The target was a peptidase C39 domain-containing protein from Pseudomonas, possibly represented here by a single domain. Its binding site combined strands, loops and a few helical residues, offering small nonpolar side chains, exposed backbone and several charged groups.

Target sequence: MKPLITLQMQPCPTSCVSTCMAMIVERPTADLIKEFHQAYRDGDITLRNMLDFLGVGYTAFYSVDCPPLADEGVYLCTAPSLNIQAGNHQILIEVTDDGYFVFDPVRGREDRMFYVARGKGEGDPLAVDLGGFVVDAFVSRCQVLAARSGQPAEVA

Starting binder sequence: SKRKFSPDEYYNTSRLLAFLVRRAHKSGDEEYKKEVMEYMKMLLEEYKDIPPMRKMIEKNMKELLQ

Here is the predicted structure of the unmutated complex.
């Protein structure tokens, strides 16, 4: 089964969380950044607040002990930043019946290392096999589809 | 702009560092332990002016060396 996520590139070093949200709800990351990025950076909202505001159902995780990556859907994960200037880094792992897929929003930025699923770098010197991470939230396949069926703004 | 304390950032970073320290100890891999320490040094430089973050990072650095 093809993954639901289509990769989007974060436009700046600090917009990985907003870009991950944009990939889940299938909206341009610029819109999510405008709506949420400063409030998130200021500590006024959490990642879970963003999911709530976007109407996305999810399961939250608060411990070091992560769930098995067995249920189909999208895992929002925190990993070490590969590019020195950002600290920690948000990525998505999507699980399907065919396996798992890593979506790193830094991928595509010039000269920036990015995470891939183990062995999926295809010879790219900037690709790094994903190793250590913790899961922040899980959004099931049904929850992704439900979130995408809603209207992002009034048309009338 | 000036970074503010973020409880979400603190919580997620704390969990990540605890995981990395645990993994480094279980592996016995000294090269990996060095990589984790270098990462935490970069985090410390980023967060040195936010006391809860600085203290949490320093605690994990001490635990890594045990």
């Amino acid at each position: 089964m093809k993954p639901l996520i289509t990769l989007q590139m974060q436009p700046c070093p600090t917009s990985c969380v907003s870009t991950c949200m944009a990939m889940i709800v299938e909206r341009p990351t610029a819109d999510l950044i405008k709506e949420f990025h400063q409030a998130y950076r200021d500590g006024d909202i959490t990642l879970r607040n963003m999911l709530d505001f976007l109407g996305v159902g999810y399961t939250a995780f608060y411990s070091v002990d992560c769930p098995p990556l067995a249920d189909e859907g999208v895992y929002l994960c925190t990993a070490p930043s590969l590019n020195i200037q950002a600290g920690n880094h948000q990525i998505l792992i999507e699980v399907t019946d065919d396996g798992y897929f890593v979506f790193d929003p830094v991928r595509g930025r010039e000269d920036r290392m990015f995470y891939v699923a183990r062995g999926k770098g295809e010879g790219d010197p900037l690709a790094v096999d994903l190793g250590g991470f913790v899961v922040d939230a899980f959004v099931s396949r049904c929850q992704v589809l439900a979130a995408r069926s809603g209207q992002p703004a009034e048309v009338a | 702009s000036k970074r503010k304390f973020s409880p979400d950032e603190y919580y997620n970073t704390s969990r990540l560092l605890a995981f990395l320290v645990r993994r480094a100890h279980k592996s016995g891999d000294e090269e990996y332990k060095k990589e984790v320490m270098e990462y935490m040094k970069m985090l410390l430089e980023e967060y040195k002016d936010i006391p809860p973050m600085r203290k949490m990072i320093e605690k994990n650095m001490k635990e890594l060396l045990q």

The starting design was a 66-residue minibinder with three helices. The first made most of the contacts, while the second rested against a target loop around Ile84 and Gly87. All structures and effects on binding described here came from computational prediction, and none was measured at the bench. Each candidate was made by swapping residues in the current lead, the best design up to that point, and was ranked against it.

## Candidate 1: E9T

The swap E9T ranked far worse than the starting design. Binder Glu9, in the first helix, had only grazed target Asn88, yet with threonine there the binder could not be placed reliably. So faint a contact did not explain so large a loss, and the starting design remained the current lead.

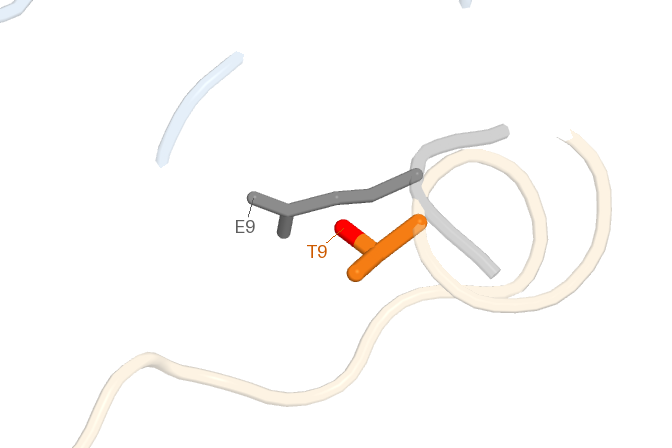
Close-up of E9T, with the old side chain gray and the new one orange; target residues, blue in these views, are too distant to appear here. Dashes in these pictures mark polar contacts in a single prediction; only those that persist from model to model count as bonds in the text.

## Candidate 2: F19I

The predicted effect of F19I was strongly negative. Binder Phe19, in the first helix, had rested on target Val64, Gly132 and Val134, whereas the variant had no dependable bound arrangement. Isoleucine is also hydrophobic, but it branches next to the backbone, a shape that may have suited this patch or the helix poorly.

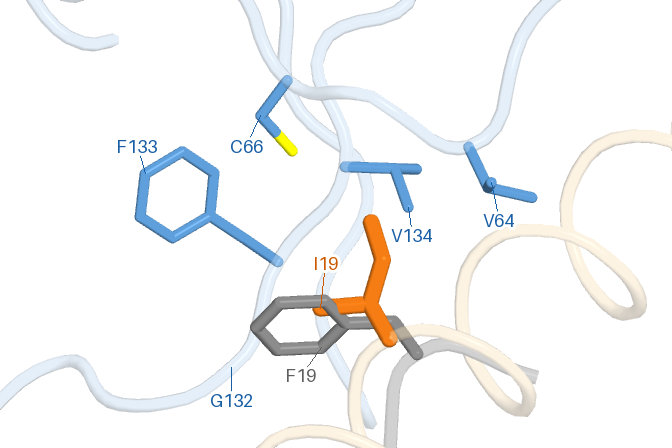
F19I beside target Val64, Cys66, Gly132, Phe133 and Val134.

## Candidate 3: I57V

I57V ranked better and became the current lead. Neither residue at this third-helix position touched the target consistently, and elsewhere binder Arg15 stopped packing against target Ser63. The contacts did not account for the gain, although a smaller side chain might have adjusted how the binder's helices fitted together.

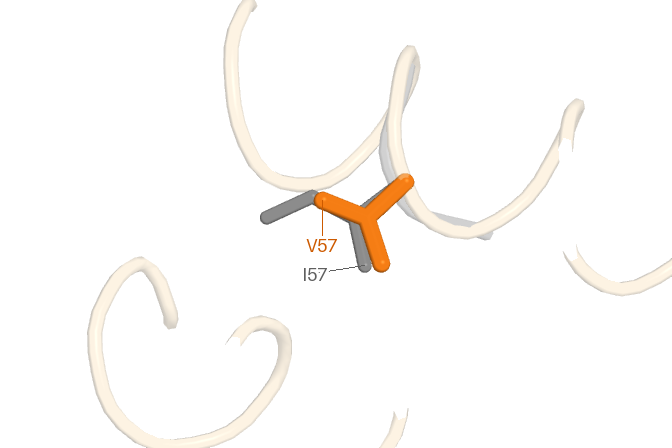
I57V, with no target residue near enough to be drawn.

## Candidate 4: R15K+F19Y

Together, R15K+F19Y ranked lower than the current lead. Like the arginine, binder Lys15 formed a salt bridge with target Asp136 and a hydrogen bond to the backbone of Val135, but its other backbone bond moved from target Ser63 to Phe61. Binder Tyr19 kept the phenylalanine's partners and added target Phe133. Plausible contacts were thus no guarantee of a higher rank, and neither swap could be blamed alone.

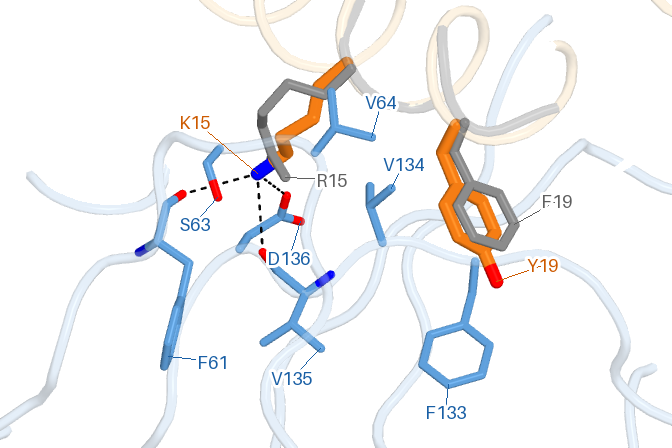
R15K+F19Y among target Phe61, Ser63, Val64 and Phe133 through Asp136.

## Candidate 5: R15F

R15F was far inferior by the score. From the first helix, binder Arg15 had paired with target Asp136 and hydrogen-bonded to the target backbone at Ser63 and Val135. Phenylalanine has neither the charge nor the side-chain donors for this, which probably explains why no convincing complex emerged.

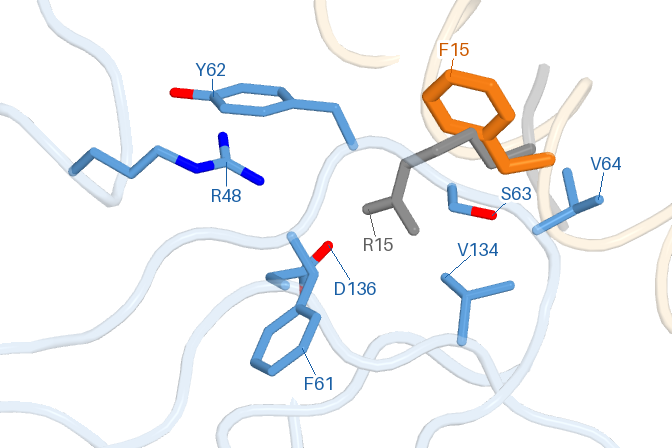
R15F with target Arg48, Phe61 through Val64, Val134 and Asp136.

## Candidate 6: F5H+N12E

The pair F5H+N12E ranked far lower. Binder Phe5, in the opening loop, had brushed target Asp42 and Gly43, and binder Asn12, in the first helix, had lain against target Thr78. The variant's placement was uncertain. A new negative charge near target Asp136 may have been unfavorable, but its effect could not be separated from the histidine's.

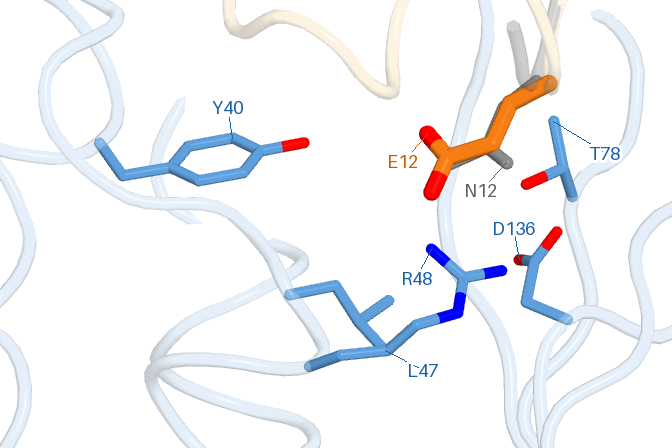
The N12E swap near target Tyr40, Leu47, Arg48, Thr78 and Asp136.

## Candidate 7: T13R+L20V

For T13R+L20V, the predicted effect was large and negative. Along the first helix, binder Thr13 had hydrogen-bonded to target Asn88, while binder Leu20 scarcely reached target Pro80 and Gly132. No reliable binding mode remained. Arginine may have crowded a spot suited to a small polar group, though the valine could also have contributed.

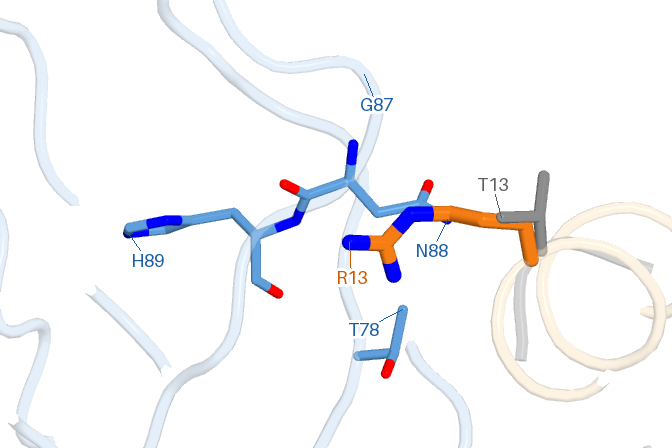
T13R laid onto the earlier design's pose, beside target Thr78, Gly87, Asn88 and His89.

## Candidate 8: L16D

With L16D, the design ranked much worse. Binder Leu16, midway along the first helix, had nestled against target Ala79, Pro80 and Phe133, and the aspartate variant could not be positioned with confidence. The likely reason was the cost of pulling a charged group out of water onto a nonpolar surface.

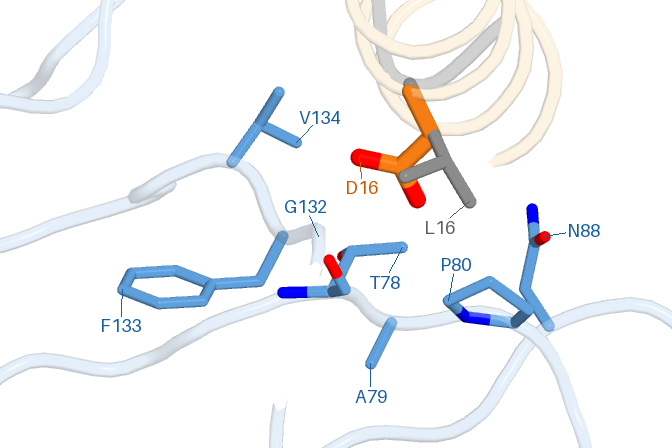
L16D overlaid on the earlier design's pose, with target Thr78 through Pro80, Asn88 and Gly132 through Val134.

## Candidate 9: F5W

F5W was inferior to the current lead by the score. Where binder Phe5 had lightly touched target Asp42 and Gly43, tryptophan made no lasting contact. The larger ring added nothing to the interface, though losing such marginal contacts hardly explained the decline.

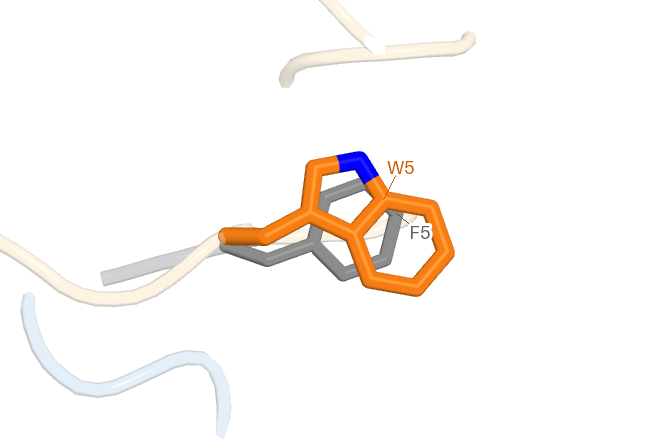
F5W, with no target residue within drawing distance.

## Candidate 10: D8F+Y39N

Combining D8F+Y39N gave a candidate that ranked far worse. Binder Asp8, early in the first helix, had hydrogen-bonded to target Tyr40 and the Leu47 backbone and paired with target Arg48. Binder Tyr39, in the second helix, had leaned on target Pro80 and Gly87, bonding to the latter's backbone. The variant lacked a trustworthy placement, plausibly from losing either set of interactions or both.

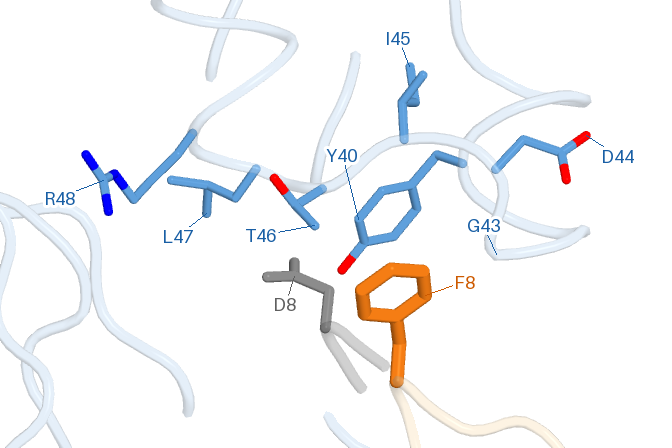
The D8F swap beside target Tyr40 and Gly43 through Arg48.

## Candidate 11: D8E

D8E ranked about level with the current lead and was not kept. Binder Glu8 retained the interactions with target Thr46, Leu47 and Arg48 but lost those with Tyr40. Meanwhile, binder Leu20 and Arg23 gained packing against target Gly132 and Gly131, respectively. The site apparently tolerated a longer side chain bearing the same acidic group.

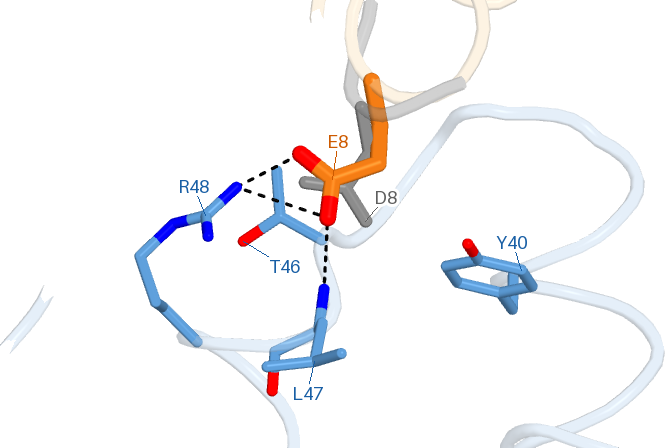
D8E with target Tyr40, Thr46, Leu47 and Arg48.

## Candidate 12: S6N+F19L

S6N+F19L ranked higher, and both swaps joined I57V in the current lead. In the opening loop, binder Ser6 had only skimmed target Tyr40 and Gly43; asparagine packed against both and hydrogen-bonded to the target backbone at Tyr40 and Ile45. Binder Leu19 kept target Val64, Gly132 and Val134 as partners and added Phe133, although binder Asp8 lost touch with target Tyr40. The amide's reach, the leucine's fit or both may have produced the gain.

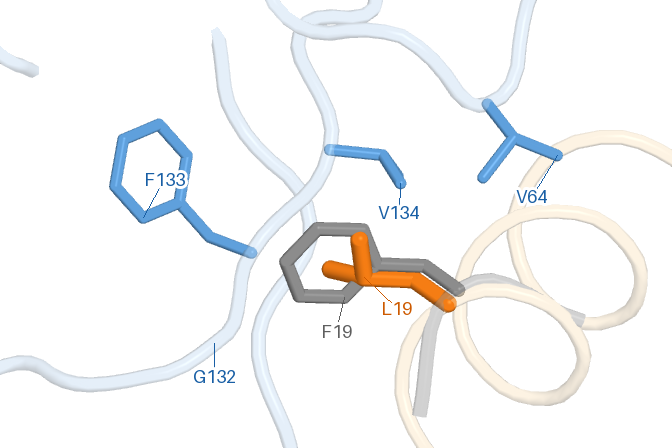
The F19L swap against target Val64, Gly132, Phe133 and Val134.

## Candidate 13: N6A+L19F

The predicted effect of N6A+L19F was negative. Binder Ala6 lost the asparagine's hydrogen bonds and barely reached target Gly43, while the restored binder Phe19 touched target Gly132 and Val134 but not Val64 or Phe133. This supported the previous pair, again without showing which position mattered more.

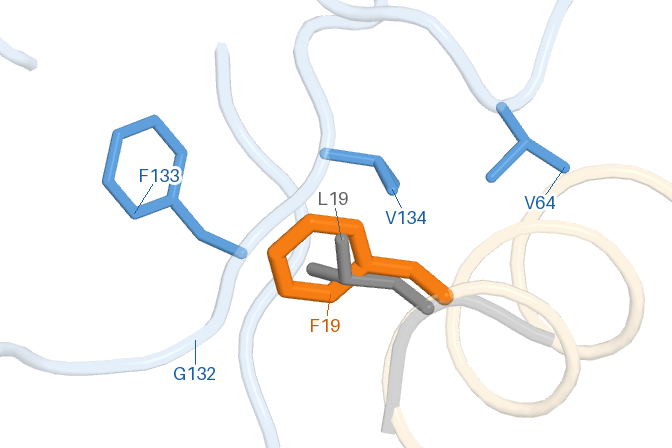
The L19F swap against target Val64, Gly132, Phe133 and Val134.

## Candidate 14: N60F

N60F left the ranking essentially unchanged, so the current lead stood. Neither asparagine nor phenylalanine at this third-helix position made persistent contact with the target. Binder Asp8 regained its hydrogen bond to target Tyr40, with no evident net benefit.

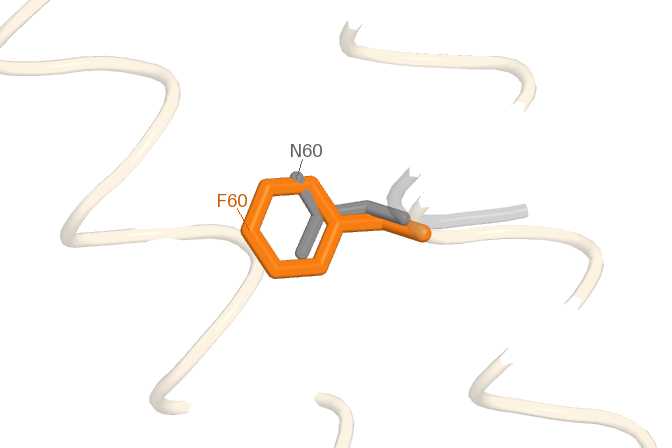
N60F, with no target residue close enough to show.

## Candidate 15: N12K

N12K was superior by the score and was carried forward. Binder Asn12 had rested against target Thr78 and Asp136; lysine kept the Thr78 contact and hydrogen-bonded to target Gln90. Its length and terminal amine probably made that bond possible. Other contacts shifted too: binder Asp8 recovered target Tyr40 but lost its salt bridge to Arg48, and binder Arg3 no longer sat near the like-charged target Arg41.

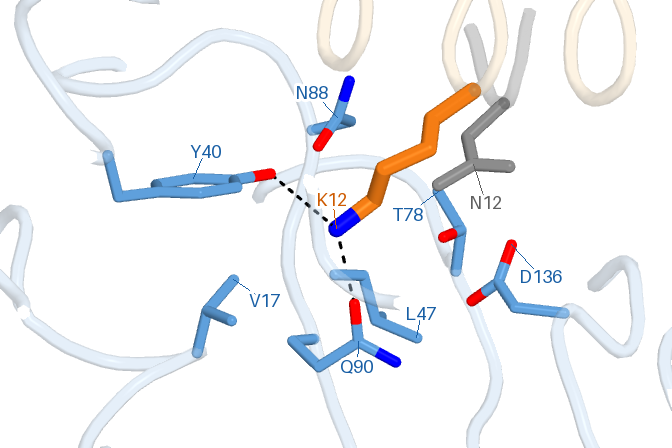
N12K amid target residues including Tyr40, Thr78, Asn88, Gln90 and Asp136.

## Candidate 16: K12L+L16T

The double swap K12L+L16T ranked much lower. Binder Lys12 had bonded to target Gln90, and binder Leu16 had covered target Thr78, Ala79 and Pro80. No credible complex was predicted for the variant. Leucine cannot make the lysine's hydrogen bond, and threonine offers less nonpolar surface than leucine, so either swap could have been responsible.

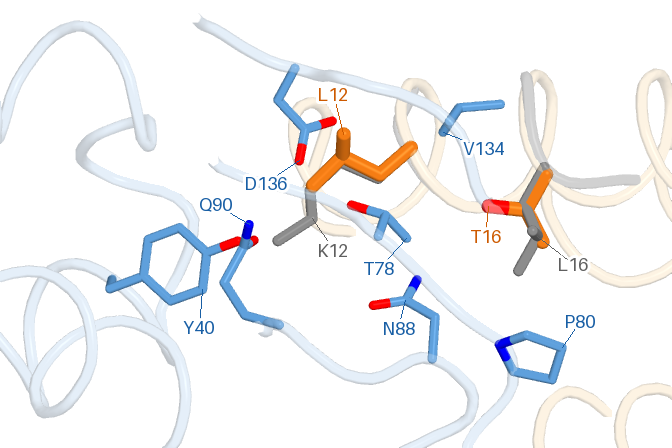
K12L+L16T superimposed on the earlier design's pose, with target residues including Thr78, Pro80, Gln90 and Val134.

## Candidate 17: Y11T

The predicted effect of Y11T was roughly neutral, and the swap was not adopted. Binder Tyr11, in the first helix, by then only grazed target Phe61 and Tyr62, and threonine had no steady partner. The ring therefore seemed dispensable in this design.

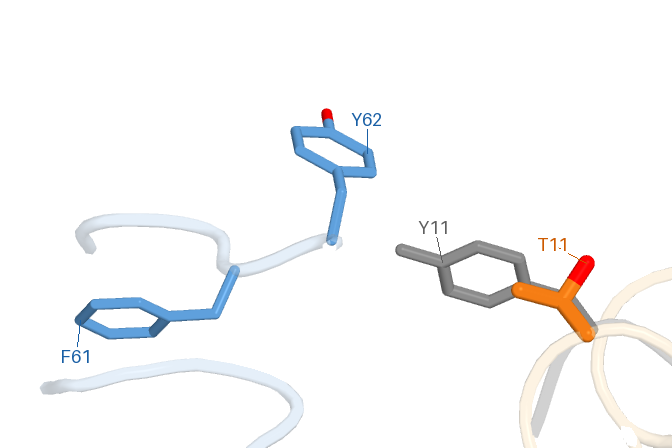
Y11T near target Phe61 and Tyr62.

## Candidate 18: R15E

R15E ranked far worse than the current lead. Binder Glu15 still lay against target Val64 and Val134 and bonded to the Val64 backbone. However, the arginine's salt bridge to target Asp136 and its bonds to the Ser63 and Val135 backbone were gone. Placing an acid near another acid probably turned attraction into repulsion.

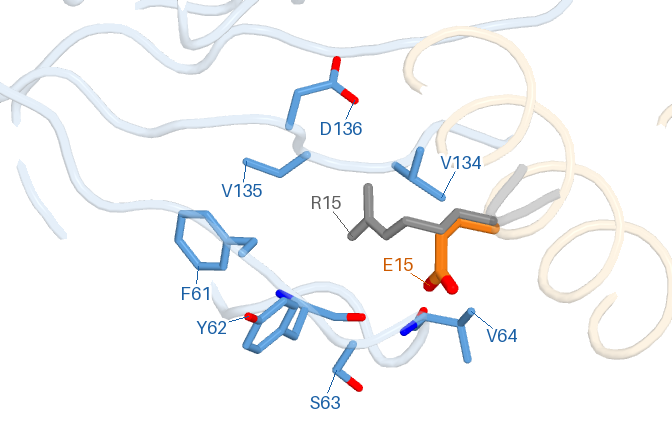
R15E with target Phe61 through Val64 and Val134 through Asp136.

## The resulting design and its lessons

The best design overall was candidate 15, which carried S6N+N12K+F19L+I57V. It ranked far better than the start, and its interface was predicted with confidence.

Final binder sequence: SKRKFNPDEYYKTSRLLALLVRRAHKSGDEEYKKEVMEYMKMLLEEYKDIPPMRKMVEKNMKELLQ

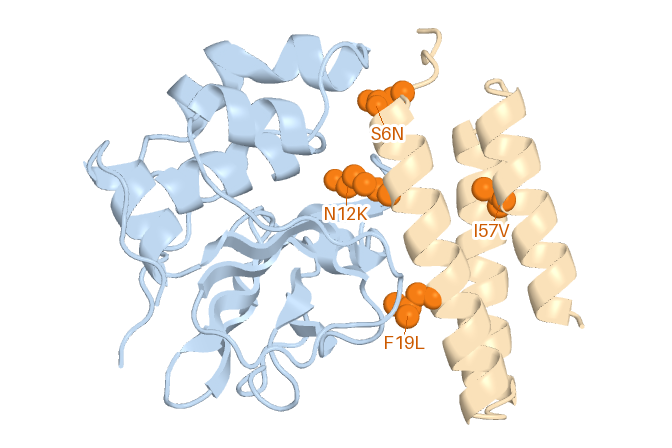
The whole final complex, with the target pale blue, the binder pale orange and side chains that differ from the start as orange spheres.

The predictions favored a first helix with a nonpolar center and precisely placed polar groups. At binder position 15 they preferred arginine, which could pair with target Asp136 while bonding to nearby backbone. Leucine suited position 16, over target Ala79 and Pro80, and lysine suited position 12, within reach of target Gln90. Leu19, on the target's Val64 and Val134 patch, and Asn6, bonded to the target's Tyr40 backbone, were favored as a pair. Position 8 accepted either acidic residue.

Around this center, the modelled interface retained binder Thr13 at target Asn88, binder Arg22 at target Asp65, and binder Tyr39, Met42 and Leu43 along the target's Pro80 to Gly87 stretch, though none was tested alone. Positions 11 and 60 tolerated the swaps tried, and valine was preferred at 57 despite lying away from the interface.

The predictions argued against an acid or phenylalanine at binder position 15, an acid at 16, isoleucine at 19, tryptophan at 5 and, for unclear reasons, threonine at 9. Above all, they favored keeping leucines on the target's nonpolar patches and long, positively charged hydrogen-bond donors facing its Asp136 and Gln90.